# Shaping a nanobody against an archaeal sulfur carrier

The target is the molybdopterin synthase sulfur carrier subunit from unclassified Euryarchaeota: MRVTVRLMGPYKRAAGIDGDVALDVREPTLGGVLEALAERFPEAGRKLRRSRGKIDPAVWVVLNDAVLRGATPAHAVKDGDRIAFVPIVGGGLR

The starting binder is a nanobody: QVQLQESGGGLVQAGGSLRLSCAASGNTSGTDDMGWYRQAPGKEREFVAAILRGNVTIYADSVKGRFTISRDNAKNTVYLQMNSLKPEDTAVYYCASDFGDYWGQGTQVTVSS

Here is the predicted structure of the unmutated complex.
């Protein structure tokens, strides 16, 4: 399946891109999105994840323009979804 | 590249309101995502609010329902409307582009009890 990811702030800078990136995702979950992202952009992936692929709690997820509070790697995604990873300072970022 | 100028800070009594402005000038191509942060004396800088491309808004839990972020793209200006202010909101407020790539100089907000 295919999704669009928007990287922002330190994740954008770590990936060296200036826009949205389309990813082919094997598992239809946020965890699958993070895995695909880390394969293509290892440094950005390291900044977005904690151990065992868990999402850094300082990262807020916006799915199709809706903020997901408490998002987990198991959260379902669909073909054509738009995901943004928002770096919220104050929880261990930087 | 981009230059950010905050204004609108000041002294206000608890329960009052202030509106902060952040005018962006220079190379504004990196200002799709704008945010407000604050720093109280002796504390680390903390996130307050952001407005993203497509006007998606995000708020820290401590200000949600009391603060509203907005922008006027024609003026390259981002606003923070702060209502129901509390002494705990006392801080220097900073505007930032791209989650901290560029920062303004800050504006002091002091809320007296």
């Amino acid at each position: 399946m295919r999704v669009t990811v928007r990287l922002m702030g330190p994740y954008k800078r770590a990936a060296g891109i200036d826009g949205d990136v389309a990813l082919d995702v094997r598992e239809p979950t946020l965890g699958g999105v993070l895995e695909a992202l880390a394969e293509r952009f290892p440094e950005a992936g390291r900044k977005l994840r904690r151990s065992r692929g868990k999402i850094d709690p300082a990262v807020w997820v916006v799915l199709n323009d809706a903020v997901l509070r408490g998002a987990t790697p198991a959260h379902a995604v669909k073909d054509g979804d738009r995901i943004a990873f928002v770096p919220i300072v104050g929880g261990g970022l930087r | 590249q981009v230059q950010l100028q905050e204004s609108g800070g000041g002294l206000v009594q608890a329960g009052g309101s202030l509106r902060l402005s952040c005018a962006a000038s220079g190379n504004t191509s990196g200002t799709d995502d704008m945010g407000w942060y604050r720093q109280a004396p002796g504390k680390e800088r903390e996130f307050v609010a952001a407005i993203l491309r497509g006007n998606v808004t995000i708020y820290a839990d401590s200000v949600k329902g009391r603060f509203t972020i907005s922008r006027d793209n024609a003026k390259n200006t981002v606003y923070l409307q702060m209502n129901s202010l509390k002494p705990e909101d006392t801080a220097v407020y900073y505007c930032a582009s791209d989650f901290g790539d560029y920062w303004g100089q800050g504006t002091q907000v002091t809320v007296s009890s």

The site spans a basic patch on the target (Arg6, Lys12, Arg13), nonpolar residues including Met8, Trp60 and Val86, and its glycine-rich tail. Numbering is sequential along each chain, with no antibody scheme. All structures and outcomes here come from computation, not measurement. Each trial mutates the binder and is compared with the reference, the best design so far.

## The CDR loops and the basic patch

Should we prioritize arginine 53 to valine, aspartate 98 to phenylalanine and aspartate 101 to valine? No, predicted binding falls sharply, and no reliable complex emerges. The original residues form salt bridges: Arg53 in CDR2 with target Asp20, and the CDR3 aspartates with the target's Lys12–Arg13 pair. Removing them all may cost too much.

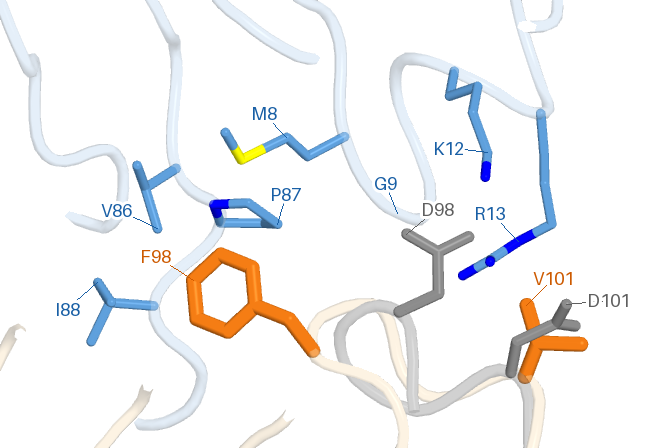
Aspartate 98 to phenylalanine and aspartate 101 to valine near target Lys12 and Arg13, laid onto the earlier pose, with old side chains gray, new ones orange and target residues blue. Dashes in these pictures mark polar contacts in a single prediction; the text follows the consensus of the predictions, so the two can differ.

Does a variant with aspartate 33 to phenylalanine, threonine 57 to tryptophan and tyrosine 59 to histidine bind more tightly than the reference? No, it is predicted to bind far less tightly, and cannot be placed with confidence. In the reference, Thr57 and Tyr59 only graze the target, while Asp33 in CDR1 pairs with target Arg6, as phenylalanine cannot.

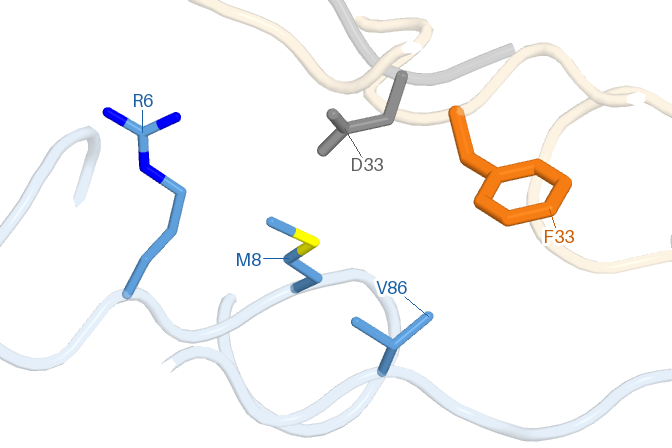
Aspartate 33 to phenylalanine beside target Arg6 and Met8.

Is it favourable to combine aspartate 33 to tyrosine, valine 56 to tyrosine and tyrosine 59 to phenylalanine? No, the prediction is unfavourable. Tyr33 rests on target Met8 instead of pairing with Arg6, Tyr56 moves from target Asp65 to Val67, and Phe59 makes no lasting contact. The binder shifts, and although its Asp32 picks up Arg6, packing is lost elsewhere.

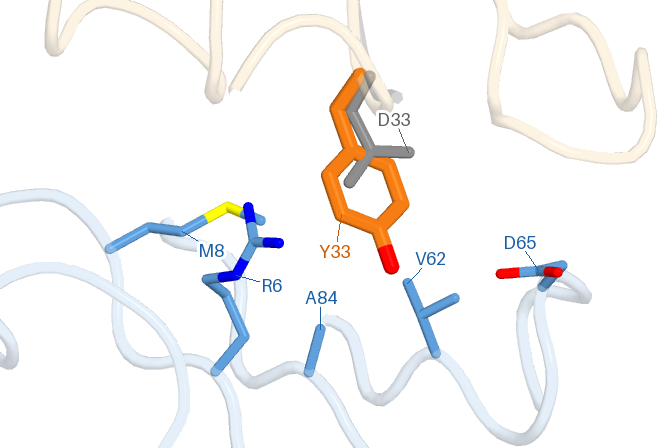
Aspartate 33 to tyrosine near target Arg6 and Met8, with the old binder laid onto the new pose.

Do aspartate 32 to tyrosine, arginine 53 to lysine and valine 56 to proline deserve priority? No, predicted binding falls. Lys53 loses the bridge to target Asp20, Pro56 leaves target Asp65, and Tyr32 finds no steady partner. The pose moves, also costing binder Asp98 its bonds to target Gly9 and Arg13.

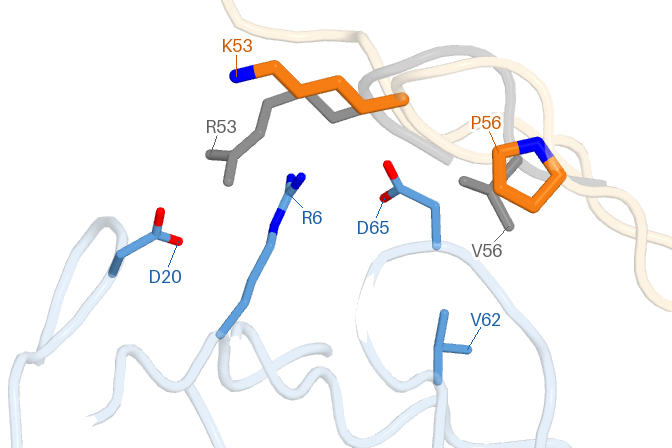
Arginine 53 to lysine and valine 56 to proline near target Arg6, Asp20 and Asp65.

Do aspartate 98 to glutamine and aspartate 101 to tyrosine tighten binding? No, the modelled binding is about as tight, and the reference stays. Both residues give up salt bridges, but Gln98 hydrogen-bonds to target Arg13 and Tyr101 packs against it. Apparently this patch accepts neutral partners too.

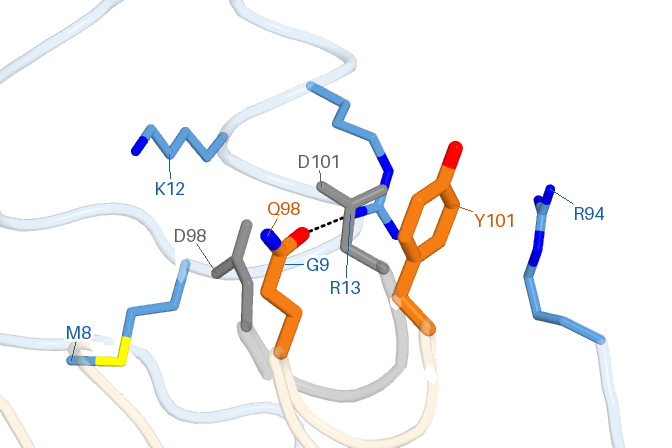
Aspartate 98 to glutamine and aspartate 101 to tyrosine by target Lys12 and Arg13.

Could you say whether glycine 54 to threonine, phenylalanine 99 to leucine and aspartate 101 to isoleucine are favourable? Yes, they are predicted to be, and this becomes the reference. Thr54 brushes target Asp65, and Leu99 keeps the packing on target Met8, Val86 and Pro87. Ile101 trades a salt bridge for packing on target Gly9, Lys12 and Arg13, plausibly exploiting the nonpolar stems of the basic side chains. The pose shifts, and framework Tyr37, Arg45 and Phe47 hydrogen-bond to the backbone of the target's tail. No single mutation can claim the credit.

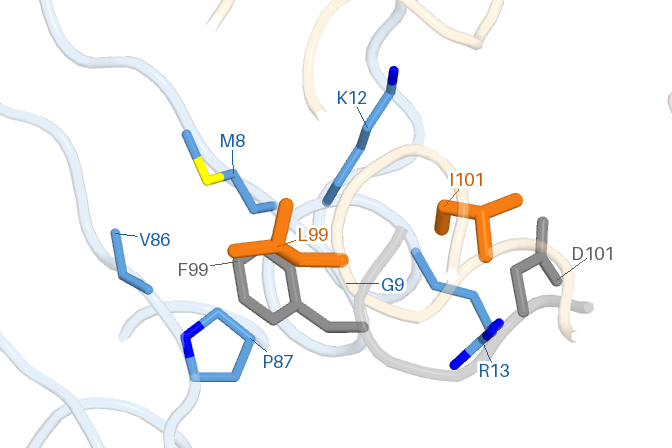
Phenylalanine 99 to leucine and aspartate 101 to isoleucine among target Met8, Lys12, Arg13 and Val86.

## The target's strands, from Arg6 to Trp60

Should we prioritize threonine 54 to arginine, isoleucine 58 to glutamate and glycine 100 to aspartate? No, predicted binding drops steeply. Arg54 bridges to target Asp65, Glu58 to target Arg69, and Asp100 bonds to the Gly91 backbone. However, Arg54 nears the like charges of target Arg6 and Arg82, and Glu58 puts charge against nonpolar Trp60 and Val67. These costs, with two lost backbone bonds to the tail, probably outweigh the gains.

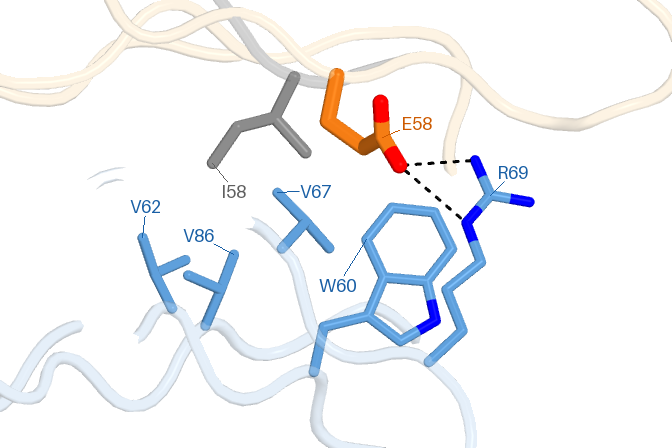
Isoleucine 58 to glutamate near target Trp60, Val67 and Arg69.

Is binding tighter with aspartate 33 to asparagine and arginine 53 to lysine? No, it is predicted to be much weaker. Asn33 still touches target Met8 and Lys53 still touches Arg6, but the salt bridges to target Arg6 and Asp20 disappear. Similar shape seems insufficient, with a positive lysine beside Arg6 and no acid at 33 to offset it.

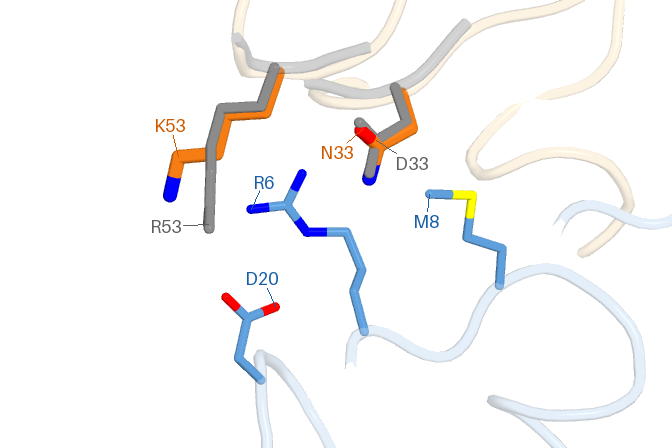
Aspartate 33 to asparagine and arginine 53 to lysine near target Arg6 and Asp20.

Are arginine 53 to glutamine and isoleucine 58 to leucine favourable? Yes, the prediction favours them, and both join the reference. Gln53 gives up the bridge to target Asp20 but hydrogen-bonds to Arg6, presumably relieving repulsion between two arginines. Leu58 trades packing on target Trp60 and Val67 for lighter contact spread over these, Val62 and Val86.

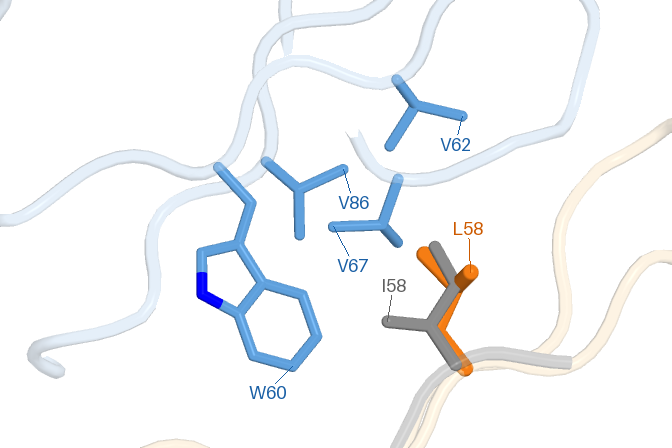
Isoleucine 58 to leucine among target Trp60, Val62, Val67 and Val86.

## Around Met8, Lys12 and Asp65

Do aspartate 33 to threonine, leucine 99 to serine and glycine 100 to leucine merit priority? No, predicted binding falls a long way, leaving no trustworthy pose. Threonine cannot form the salt bridge to target Arg6, and small, polar serine is unlikely to replace leucine against target Met8, Val86 and Pro87. Leu100 may also crowd a spot where the glycine backbone bonds to target Arg13.

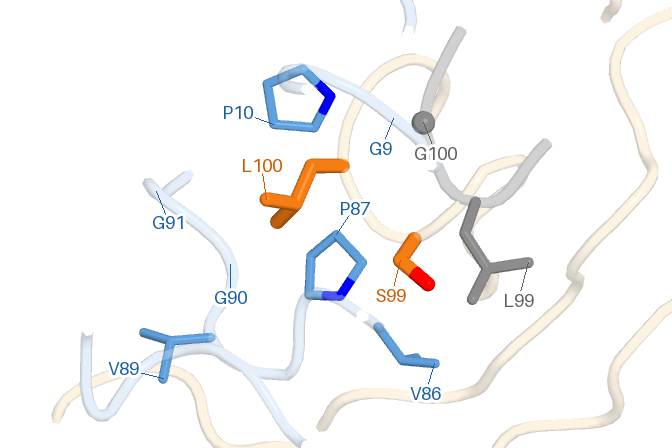
Leucine 99 to serine and glycine 100 to leucine near target Val86, Pro87 and Gly90.

Does the variant with aspartate 32 to glutamate, threonine 57 to proline and aspartate 98 to glutamate bind more tightly? Yes, it is predicted to, and it becomes the reference. Glu98 keeps the same contacts with target Gly9 and Lys12, while Glu32 and Pro57 have no steady partners, so the mutated residues' contacts do not explain the gain. Binder Thr54 now hydrogen-bonds to target Asp65, perhaps because proline stiffens CDR2.

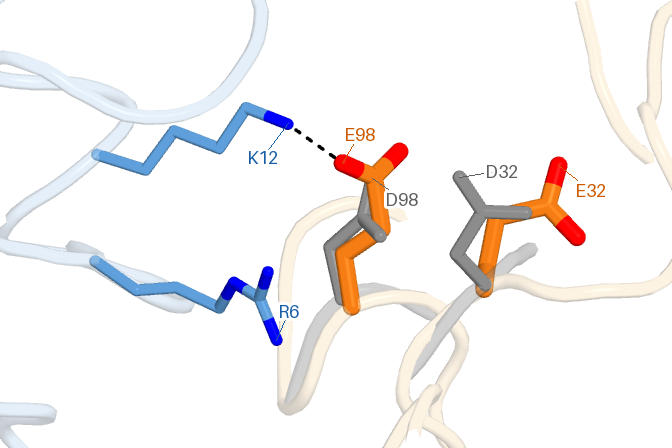
Aspartate 32 to glutamate and aspartate 98 to glutamate with target Arg6 and Lys12.

Would glutamate 98 to asparagine with isoleucine 101 to valine be favourable? The prediction is neutral, so the reference stands. Asn98 loses the salt bridge to target Lys12 but keeps its packing and the backbone bond to Gly9. The shorter Val101 loses only target Arg13. Charge at 98 again looks dispensable.

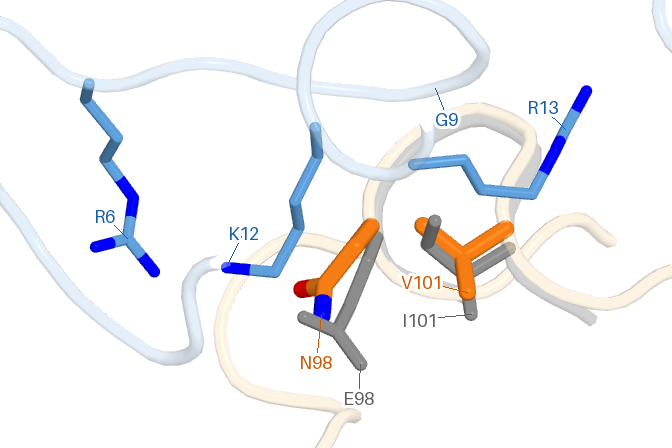
Glutamate 98 to asparagine and isoleucine 101 to valine by target Gly9, Lys12 and Arg13.

Should we prioritize glutamine 53 to tyrosine, leucine 58 to arginine and tyrosine 59 to leucine? No, predicted binding is far weaker, with no dependable pose. The reference has Gln53 against target Arg6, with Leu58 and Tyr59 skimming Trp60. Arginine at 58 would bring charge to a largely nonpolar surface, a plausible but untested culprit on its own.

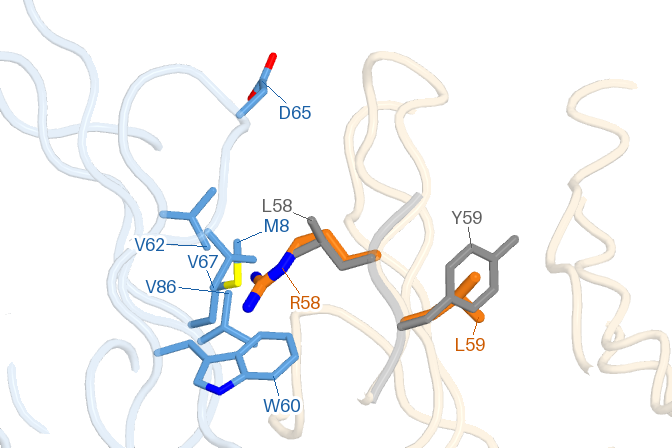
Leucine 58 to arginine and tyrosine 59 to leucine near target Trp60 and Val67, laid onto the earlier pose.

Do leucine 52 to isoleucine and isoleucine 101 to threonine give tighter binding? No, the modelled binding is looser. Ile52 packs more firmly on target Met8, but binder Thr54 loses target Asp65. Thr101 only grazes target Gly9 and Arg13, suggesting that a small polar residue covers this patch poorly.

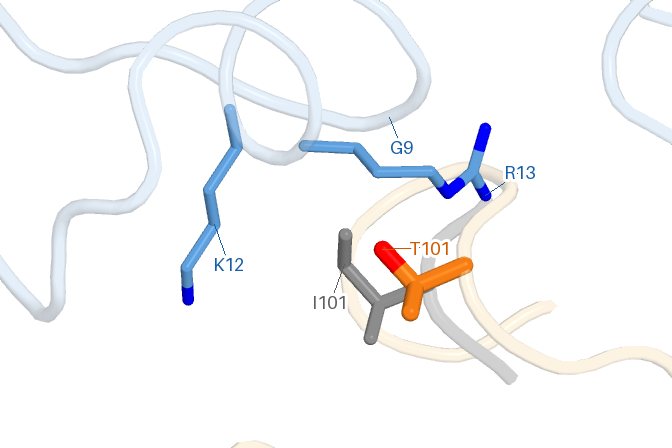
Isoleucine 101 to threonine beside target Gly9, Lys12 and Arg13.

Can aspartate 33 to glycine with tyrosine 59 to proline be called favourable? No, the prediction is strongly unfavourable. Gly33 loses the bridge to target Arg6 and most contact with Met8, while Pro59 only skims target Trp60 and Arg69. The pose shifts, and the framework's bonds to target Pro87, Ile88 and Gly90 break, despite a new one to Val89.

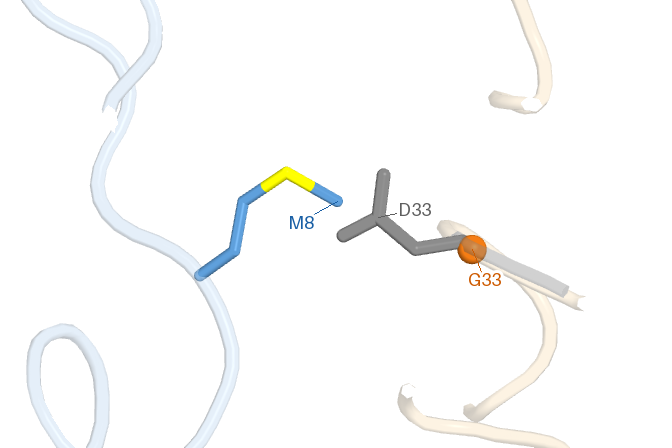
Aspartate 33 to glycine near target Met8, with the old binder laid onto the new pose.

Are leucine 52 to phenylalanine and isoleucine 101 to valine worth prioritizing? No, predicted binding falls. Phe52 gains packing on target Met8 and Val86, but Val101 retains only target Lys12, and binder Thr54 again loses Asp65. Since Val101 is tolerated alongside Asn98, Phe52 is the likelier cause.

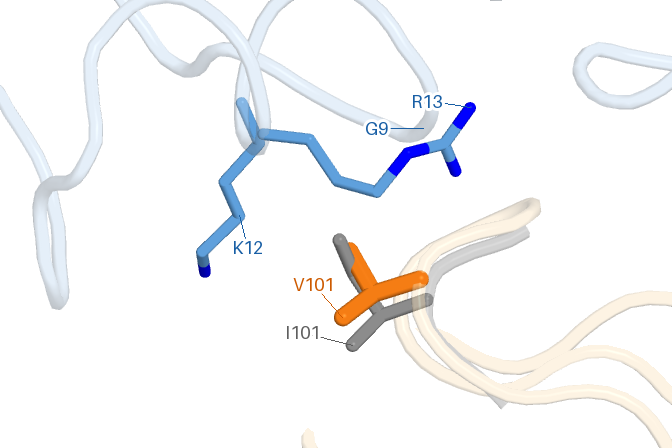
Isoleucine 101 to valine beside target Gly9, Lys12 and Arg13.

## The whole interface

The best design carries Glu32, Gln53, Thr54, Pro57, Leu58, Glu98, Leu99 and Ile101. It is predicted to bind far better than the start, with a confidently modelled interface.

Its sequence is: QVQLQESGGGLVQAGGSLRLSCAASGNTSGTEDMGWYRQAPGKEREFVAAILQTNVPLYADSVKGRFTISRDNAKNTVYLQMNSLKPEDTAVYYCASELGIYWGQGTQVTVSS

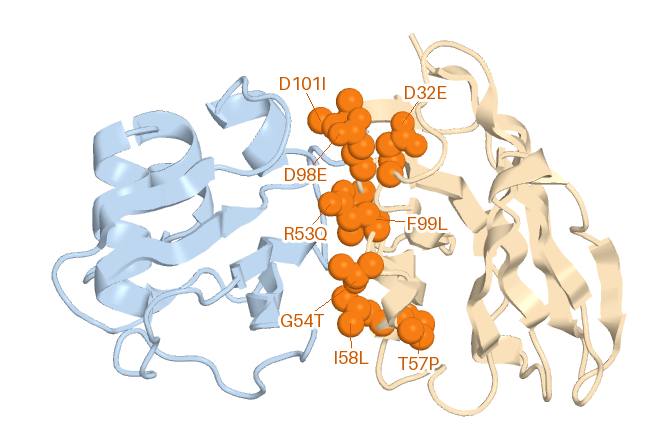
The final complex, with the target pale blue, the binder pale orange and side chains that differ from the start as orange spheres.

The predictions favour an acid at binder position 33, facing target Arg6. Every variant replacing Asp33 fares worse, although each carries other mutations. Nearby, they favour neutral Gln53, with Thr54 hydrogen-bonding to target Asp65 and Leu52 left alone.

They also favour nonpolar side chains: Leu99 against target Met8, Val86 and Pro87, Leu58 near Trp60, and Ile101 along Lys12 and Arg13. Position 98 accepts an acid or an amide. Framework Tyr37, Arg45 and Phe47 should keep their hydrogen bonds to the target's tail. Variants with charge at 58, a small polar residue at 99 or 101, or a replacement for Gly100 are all predicted to bind less well, so these changes are best avoided.